# Side-chain changes in a minibinder against a gammaproteobacterial outer membrane protein

A tyrosine, the only aromatic residue in the site, sits just past the end of a helix in the target, an outer membrane protein from Gammaproteobacteria. The starting design, a 70-residue minibinder, lays its own helix against that helix and pairs its fourth strand with a neighbouring target strand.

Target sequence: MTRSGDNIILNMPNNVTFDSSSATLKPAGANTLTGVAMVLKEYPKTAVNVVGYTDSTGSHDLNMRLSQQRADSVASSLITQGVDASRIRTSGMGPANPIASNSTAEGKAQNRRVEITLSPLQ

Starting binder: SPNRRERVVRVKGLEIKFIVEGDRLIILIFKPVGDEILSLRLTQPRDASGLAKRILMRLAEKLAEQFAKL

Folding the sequences together gives this model.
């Protein structure tokens, strides 16, 4: 029995996951997603929600676009590795939902992330 | 904190930190110099199903394996 609060969240920091200002995966990001894809194939009744985030600096429109492109890049990696596309949703949320202060370099680095939420459906 | 427990496991040049704080379970994976590569958590670990806990632990195992070859 799966409830809405019965989720696993994987946090992937943007600076180790993607090239600067790009949705291109760095080796560490690709390596993480290989491991995630293997587990998702072992548990095929698990929904995947990929949300990209930025810090609060720069253009809002660019942040919304880049965060969406990064979420899509993550989804594409999983799909290429055999995860059914119907299991995956993506969104780009730009500077929404900060998890740390946008007034410090350290907080901005924490806010620049992709969150992958795994929701077991059974 | 009396409700916080932490265990560190070192595997092939990585540190994997398991943090239990009350009902929360958090798993962090680091390079040896403290760079966080990723983190895993349950949204409601007290009420999480056995399946969700199993998937979390399987993710931690597989991800550690993926990074151990670096």
């Amino acid at each position: 029995m799966t409830r809405s609060g019965d989720n696993i969240i994987l946090n992937m920091p943007n600076n180790v996951t993607f090239d600067s200002s790009s949705a291109t995966l760095k080796p560490a990001g690709a390596n993480t997603l290989t491991g995630v894809a293997m587990v998702l194939k072992e548990y095929p009744k698990t929904a995947v929600n990929v949300v990209g985030y930025t810090d609060s600096t720069g253009s809002h429109d660019l942040n919304m676009r880049l965060s969406q492109q990064r979420a899509d890049s993550v989804a594409s990696s999983l799909i290429t590795q055999g995860v059914d596309a119907s299991r995956i949703r993506t969104s780009g949320m730009g500077p929404a939902n900060p998890i740390a202060s946008n007034s410090t370099a350290e907080g901005k680095a924490q806010n620049r992330r992709v969150e992958i939420t795994l929701s077991p459906l059974q | 904190s009396p409700n916080r427990r932490e265990r560190v496991v070192r595997v092939k040049g990585l540190e994997i930190k398991f943090i239990v704080e009350g009902d929360r379970l958090i798993i962090l994976i680091f390079k040896p110099v403290g760079d966080e590569i990723l983190s895993l958590r349950l949204t409601q670990p007290r009420d999480a199903s056995g399946l969700a806990k199993r998937i979390l632990m399987r993710l931690a195992e597989k991800l550690a394996e993926q990074f151990a070859k670096l």

All structures and outcomes here are model predictions, and none has been checked by experiment. Each variant is made from the running best, initially the starting design, and compared with it. Changes always refer to binder residues.

## 1. S49Y

Q: What happens when a loop serine becomes tyrosine in S49Y?

A: The modelled interaction gets much weaker. S49 hydrogen-bonds to target D6 through both backbone and side chain, whereas Y49 makes no lasting contact with the target. The bulky ring probably cannot fit where the small hydroxyl reaches the aspartate.

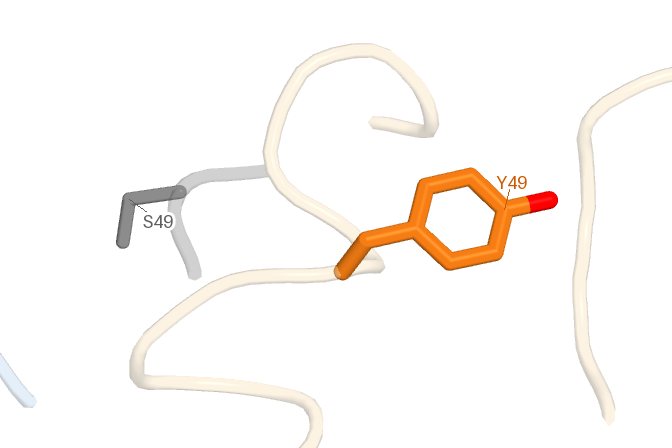
S49Y with the old binder overlaid on the new pose, the old side chain gray and the new one orange; target residues, blue in close-ups, are too distant to appear. These views use one predicted model apiece and draw its polar contacts as dashes; the discussion ignores those that don't recur across predictions.

## 2. L42W

Q: How does L42W, a larger side chain on the pairing strand, fare?

A: Predicted affinity is lower. L42 only grazes target N7 and I8, while W42 rests against I8 and L10. However, binder R41 and T43 lose their backbone hydrogen bonds to target I9 and N7, suggesting that the added packing disturbs the strand pairing.

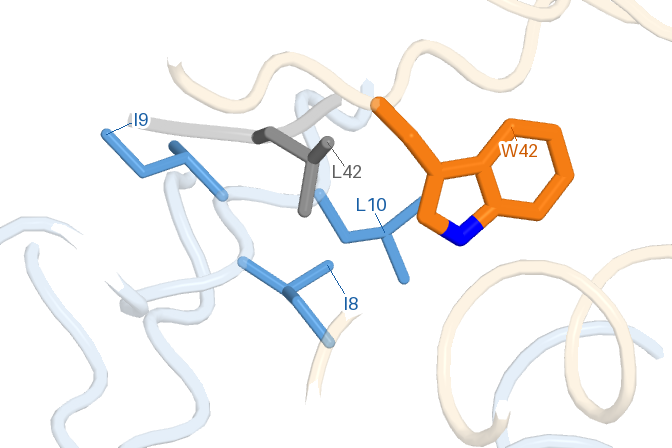
L42W beside target I8, I9 and L10, with the old binder overlaid on the new pose.

## 3. R54M

Q: What does R54M, which removes a charge from the binder helix, do?

A: Predicted affinity is essentially unchanged, and R54 stays. Arginine and methionine both only brush target Y43, so the charge seems to contribute little.

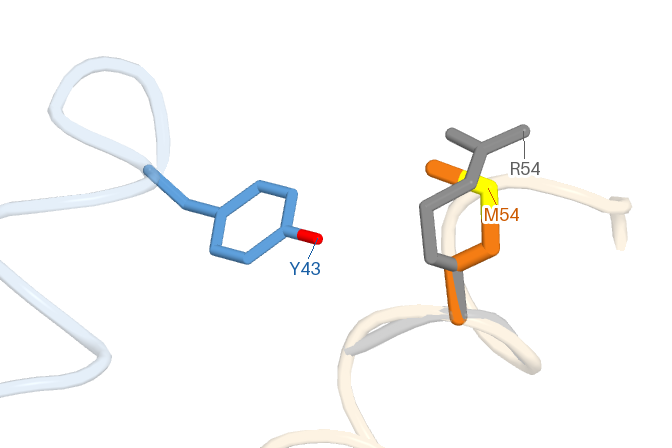
R54M beside target Y43.

## 4. R41P

Q: How does the pairing strand respond to R41P?

A: The modelled interface deteriorates. R41 pairs with target I9, but P41 sits opposite N11, and binder T43 moves along to I9. Binder S39 loses its backbone bond to target N11, and binder L38 leaves target L10 and T32. Proline lacks a backbone NH and restricts the chain's shape, which may force this shift in register.

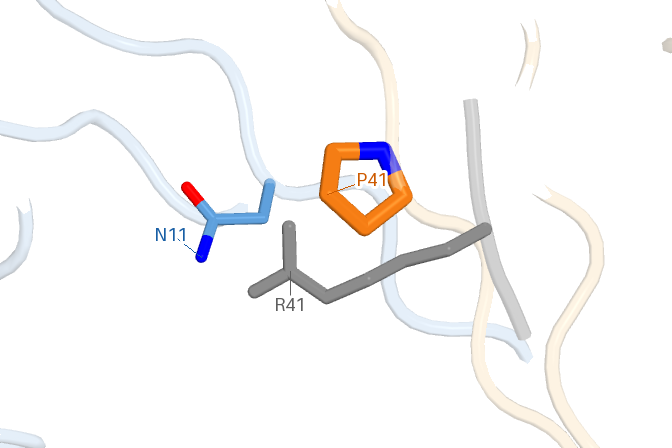
R41P beside target N11, with the old binder overlaid on the new pose.

## 5. E36S

Q: What follows from shortening a strand glutamate with E36S?

A: The calculation shows no real preference, so E36 remains. The glutamate lies at the fringe of target N11, P13 and V16, and serine is similarly marginal near P13 and V16. There is apparently little contact to lose.

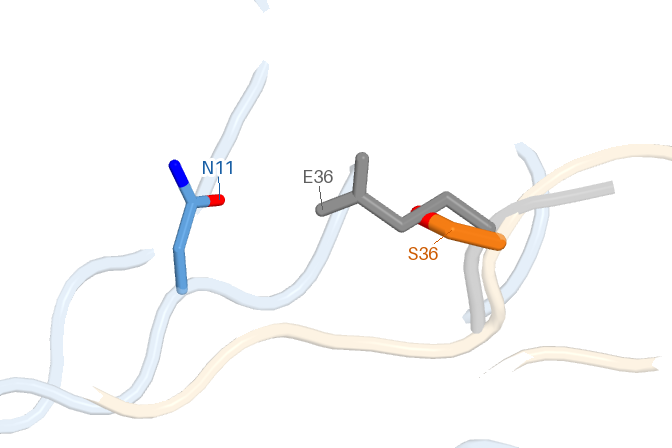
E36S beside target N11.

## 6. L42T

Q: How does L42T, a smaller and more polar strand residue, compare?

A: The modelled interaction gets weaker. Threonine skims target N7 and I8 just as leucine does, while binder L63 loses contact with target G35. The local contacts do not explain the result.

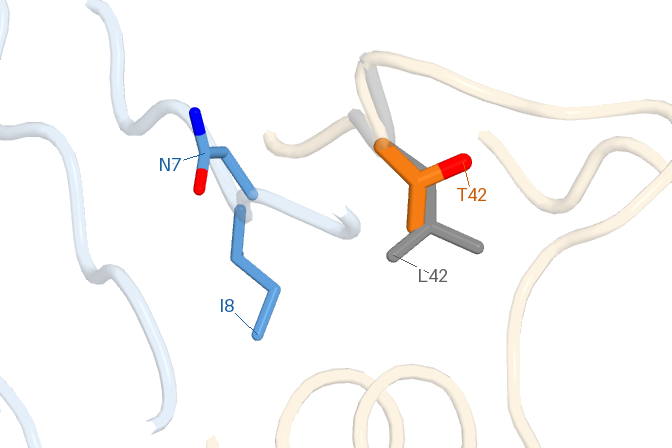
L42T beside target N7 and I8.

## 7. R54E

Q: What comes of reversing a helix charge with R54E?

A: Predicted affinity stays about level. E54 packs against target Y43 and hydrogen-bonds to it, where arginine hardly reaches, while binder L63 loses contact with target G35. Positive, neutral and negative side chains fare alike here, and R54 is retained.

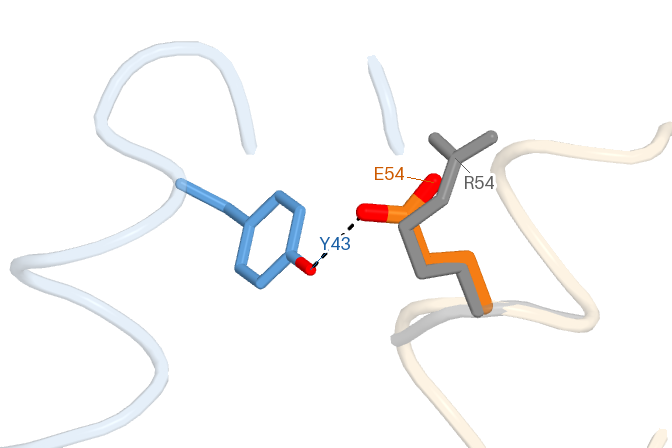
R54E beside target Y43.

## 8. F67N

Q: What is the effect of F67N, near the end of the binder helix?

A: The modelled interaction holds roughly steady, and F67 stays. The ring's packing against target A28, N31 and T32 gives way to a hydrogen bond with T32. Binder L63 gains contact with target L10 and V36, while binder Q66 trades its hydrogen bonds to target N31 for packing. These gains and losses may cancel.

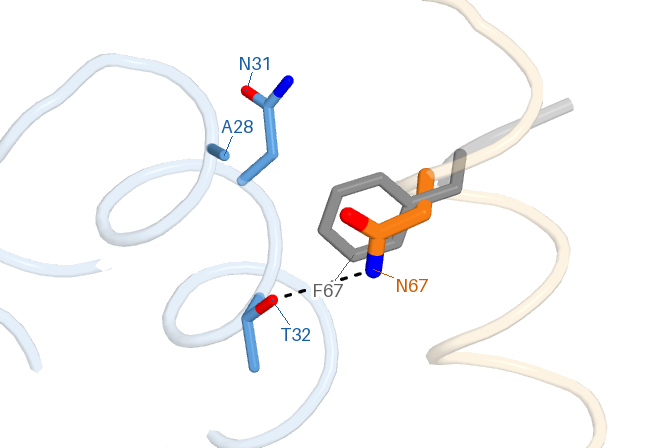
F67N beside target A28, N31 and T32.

## 9. L56F

Q: How does L56F, an aromatic ring in mid-helix, fare?

A: The modelled interface improves, and this variant becomes the running best. L56 scarcely reaches target I8, whereas F56 packs against it, plausibly filling a hydrophobic gap. The binder strand adjusts too: L42 settles against target N7, and T43 exchanges its earlier side-chain contacts for new hydrogen bonds with target D6 and N7.

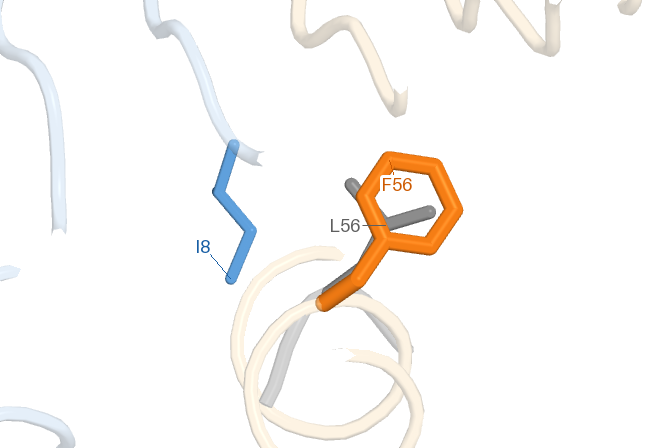
L56F beside target I8.

## 10. R58K

Q: What does R58K, one positive helix residue for another, do?

A: It is disfavored by the calculation. Lysine keeps the salt bridge to target E42 and the contacts with V39 and Y43, but no longer packs against E42. Binder T43 also loses a hydrogen bond to target N7. Arginine's broader tip may supply a fit that charge alone does not.

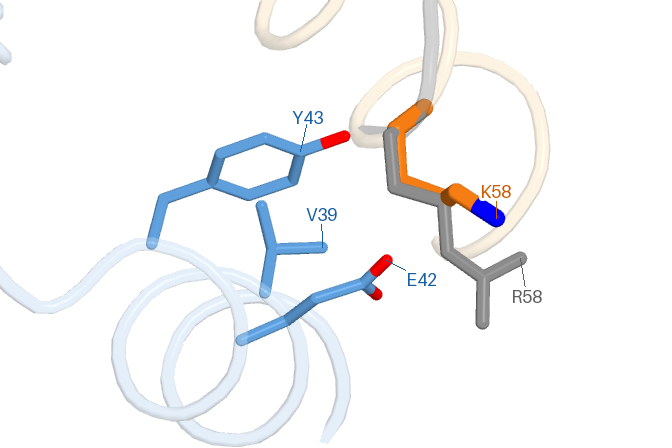
R58K beside target V39, E42 and Y43.

## 11. L40I

Q: What happens when L40I swaps a strand leucine for its isomer?

A: Predicted affinity is lower. Both residues contact target L10, but binder L42 leaves target N7 and the hydrogen bonds of binder T43 rearrange. Branching closer to the backbone may alter how the strand sits.

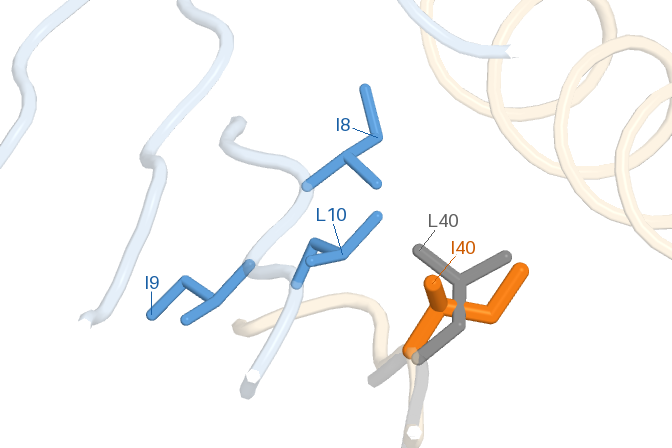
L40I beside target I8, I9 and L10.

## 12. F67S

Q: How does the end of the helix respond to F67S?

A: The modelled interaction gets weaker. Serine gives up the ring's contacts with target A28, N31 and T32 and forms no stable replacement, while contacts around binder L42 and T43 shift. Asparagine is tolerated here in the starting design, so the likely problem is losing touch with the target rather than losing the ring itself.

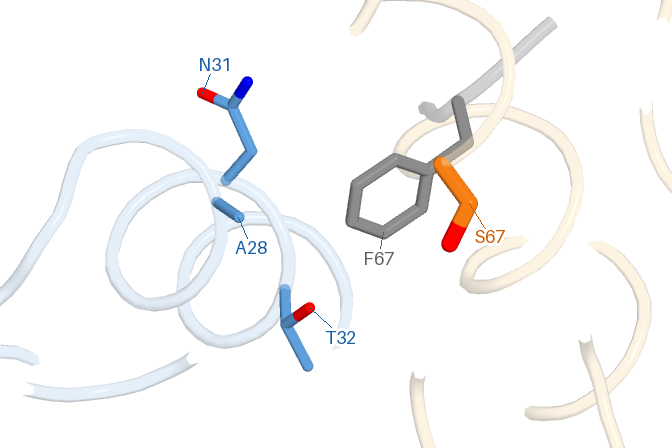
F67S beside target A28, N31 and T32.

## 13. F56M

Q: What results when F56M replaces the mid-helix ring with a flexible chain?

A: The modelled interface deteriorates. Methionine still touches target I8, but binder L42 and T43 lose the contacts with target D6 and N7 that arrived with F56. The rigid ring may help hold that arrangement.

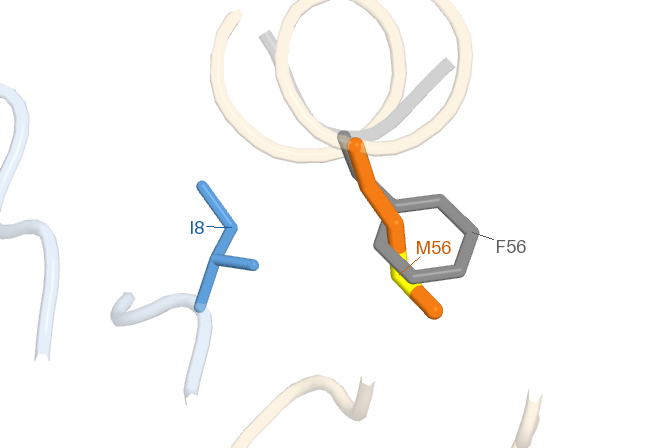
F56M beside target I8.

## 14. F56I

Q: How does a branched side chain fare at the same position, in F56I?

A: Predicted affinity is lower. Isoleucine also contacts target I8, and the same contacts of binder L42 and T43 disappear. Phenylalanine is favored over leucine, methionine and isoleucine, suggesting that size or flatness matters beyond hydrophobicity.

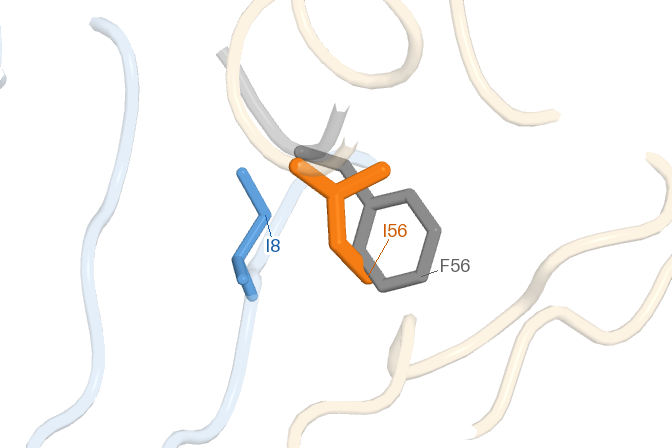
F56I beside target I8.

## 15. Q66R

Q: What does Q66R, a longer and charged residue late in the helix, do?

A: The modelled interaction gets much stronger, making this the running best. Like glutamine, R66 hydrogen-bonds to target N31 and lies against G35, but it also packs against N31 and T34. The pose shifts: binder L38 moves from target L10 and T32 to V16, binder L40 gains target M12 and T32, and binder S39 loses its backbone bond to target N11. Arginine's reach along the target helix may encourage this new seating, so the gain is not necessarily local.

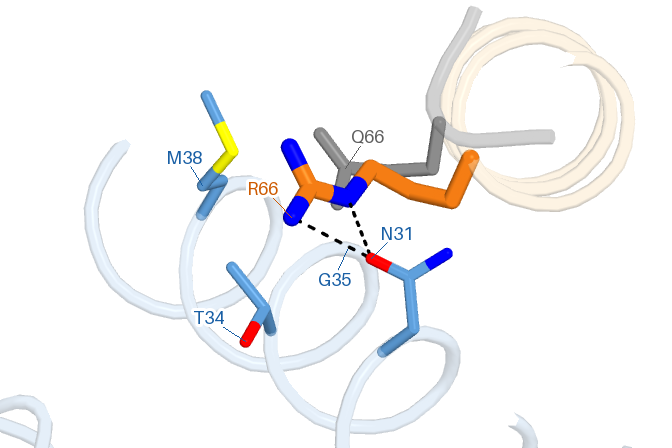
Q66R beside target N31, T34, G35 and M38.

## 16. P45L

Q: What is the effect of P45L, toward the end of the pairing strand?

A: Predicted affinity is much lower. P45 rests on target G5, whereas leucine finds no stable partner. The strand returns to its earlier register, with binder S39 and R41 opposite target N11 and I9, and binder L38 and L40 lose their newly gained contacts. Proline's rigidity may support the shifted pose.

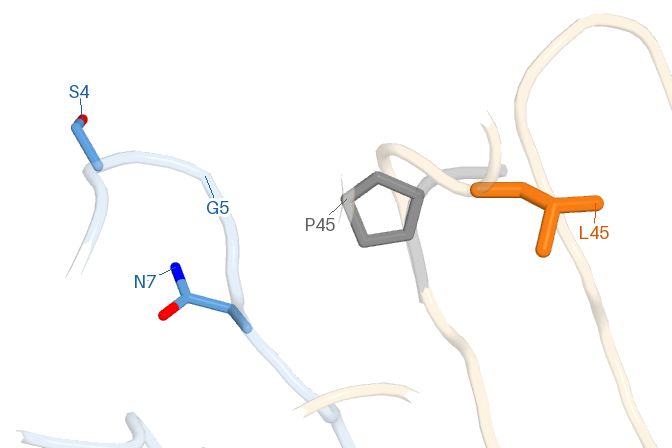
P45L beside target S4, G5 and N7.

## 17. L51V

Q: What follows from trimming an early helix residue with L51V?

A: The modelled interaction is about the same, and L51 is kept. Leucine leans on target Y43, while valine makes no persistent target contact, so this contact appears dispensable.

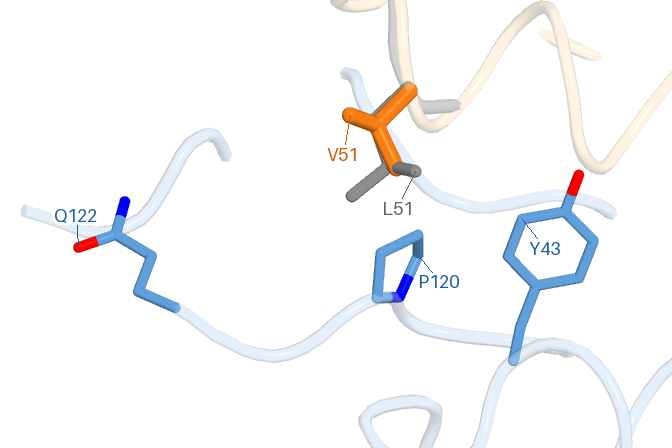
L51V beside target Y43, P120 and Q122.

## The final design

The overall best is L56F+Q66R. Its predicted affinity is much higher than that of the starting design, and its interface is modelled with confidence.

Final binder: SPNRRERVVRVKGLEIKFIVEGDRLIILIFKPVGDEILSLRLTQPRDASGLAKRIFMRLAEKLAERFAKL

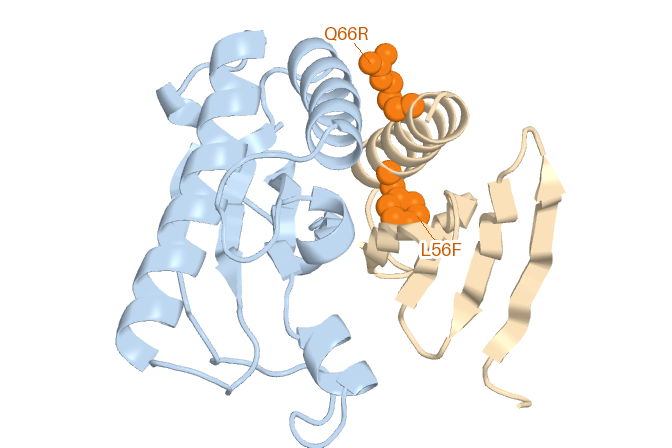
The final complex, with the target pale blue, the binder pale orange and the side chains changed by L56F+Q66R as orange spheres.

## What this target wants from a binder

The predictions favor a paired strand alongside a closely packed helix. In the final pose, binder R41 and T43 form backbone bonds with target N11 and I9, while binder leucines 38, 40 and 42 together cover target L10, M12, V16 and T32. Proline suits binder position 45, against target G5, and a small hydrogen-bonding serine suits position 49, against target D6.

On the binder helix, the calculation favors an aromatic ring at 56 against target I8, arginine at 58 against target E42 and Y43, and arginine at 66 along target N31, T34 and G35. Binder I55, L59 and L63 add hydrophobic packing, though no variant tests them. Binder positions 36, 51 and 54 tolerate the changes tried, and before the pose shifts, position 67 accepts asparagine.

The predictions argue most strongly against tyrosine at binder position 49 and leucine at 45. They also disfavor isoleucine at 40, proline at 41, tryptophan or threonine at 42, the non-aromatic residues tried at 56, lysine at 58 and serine at 67.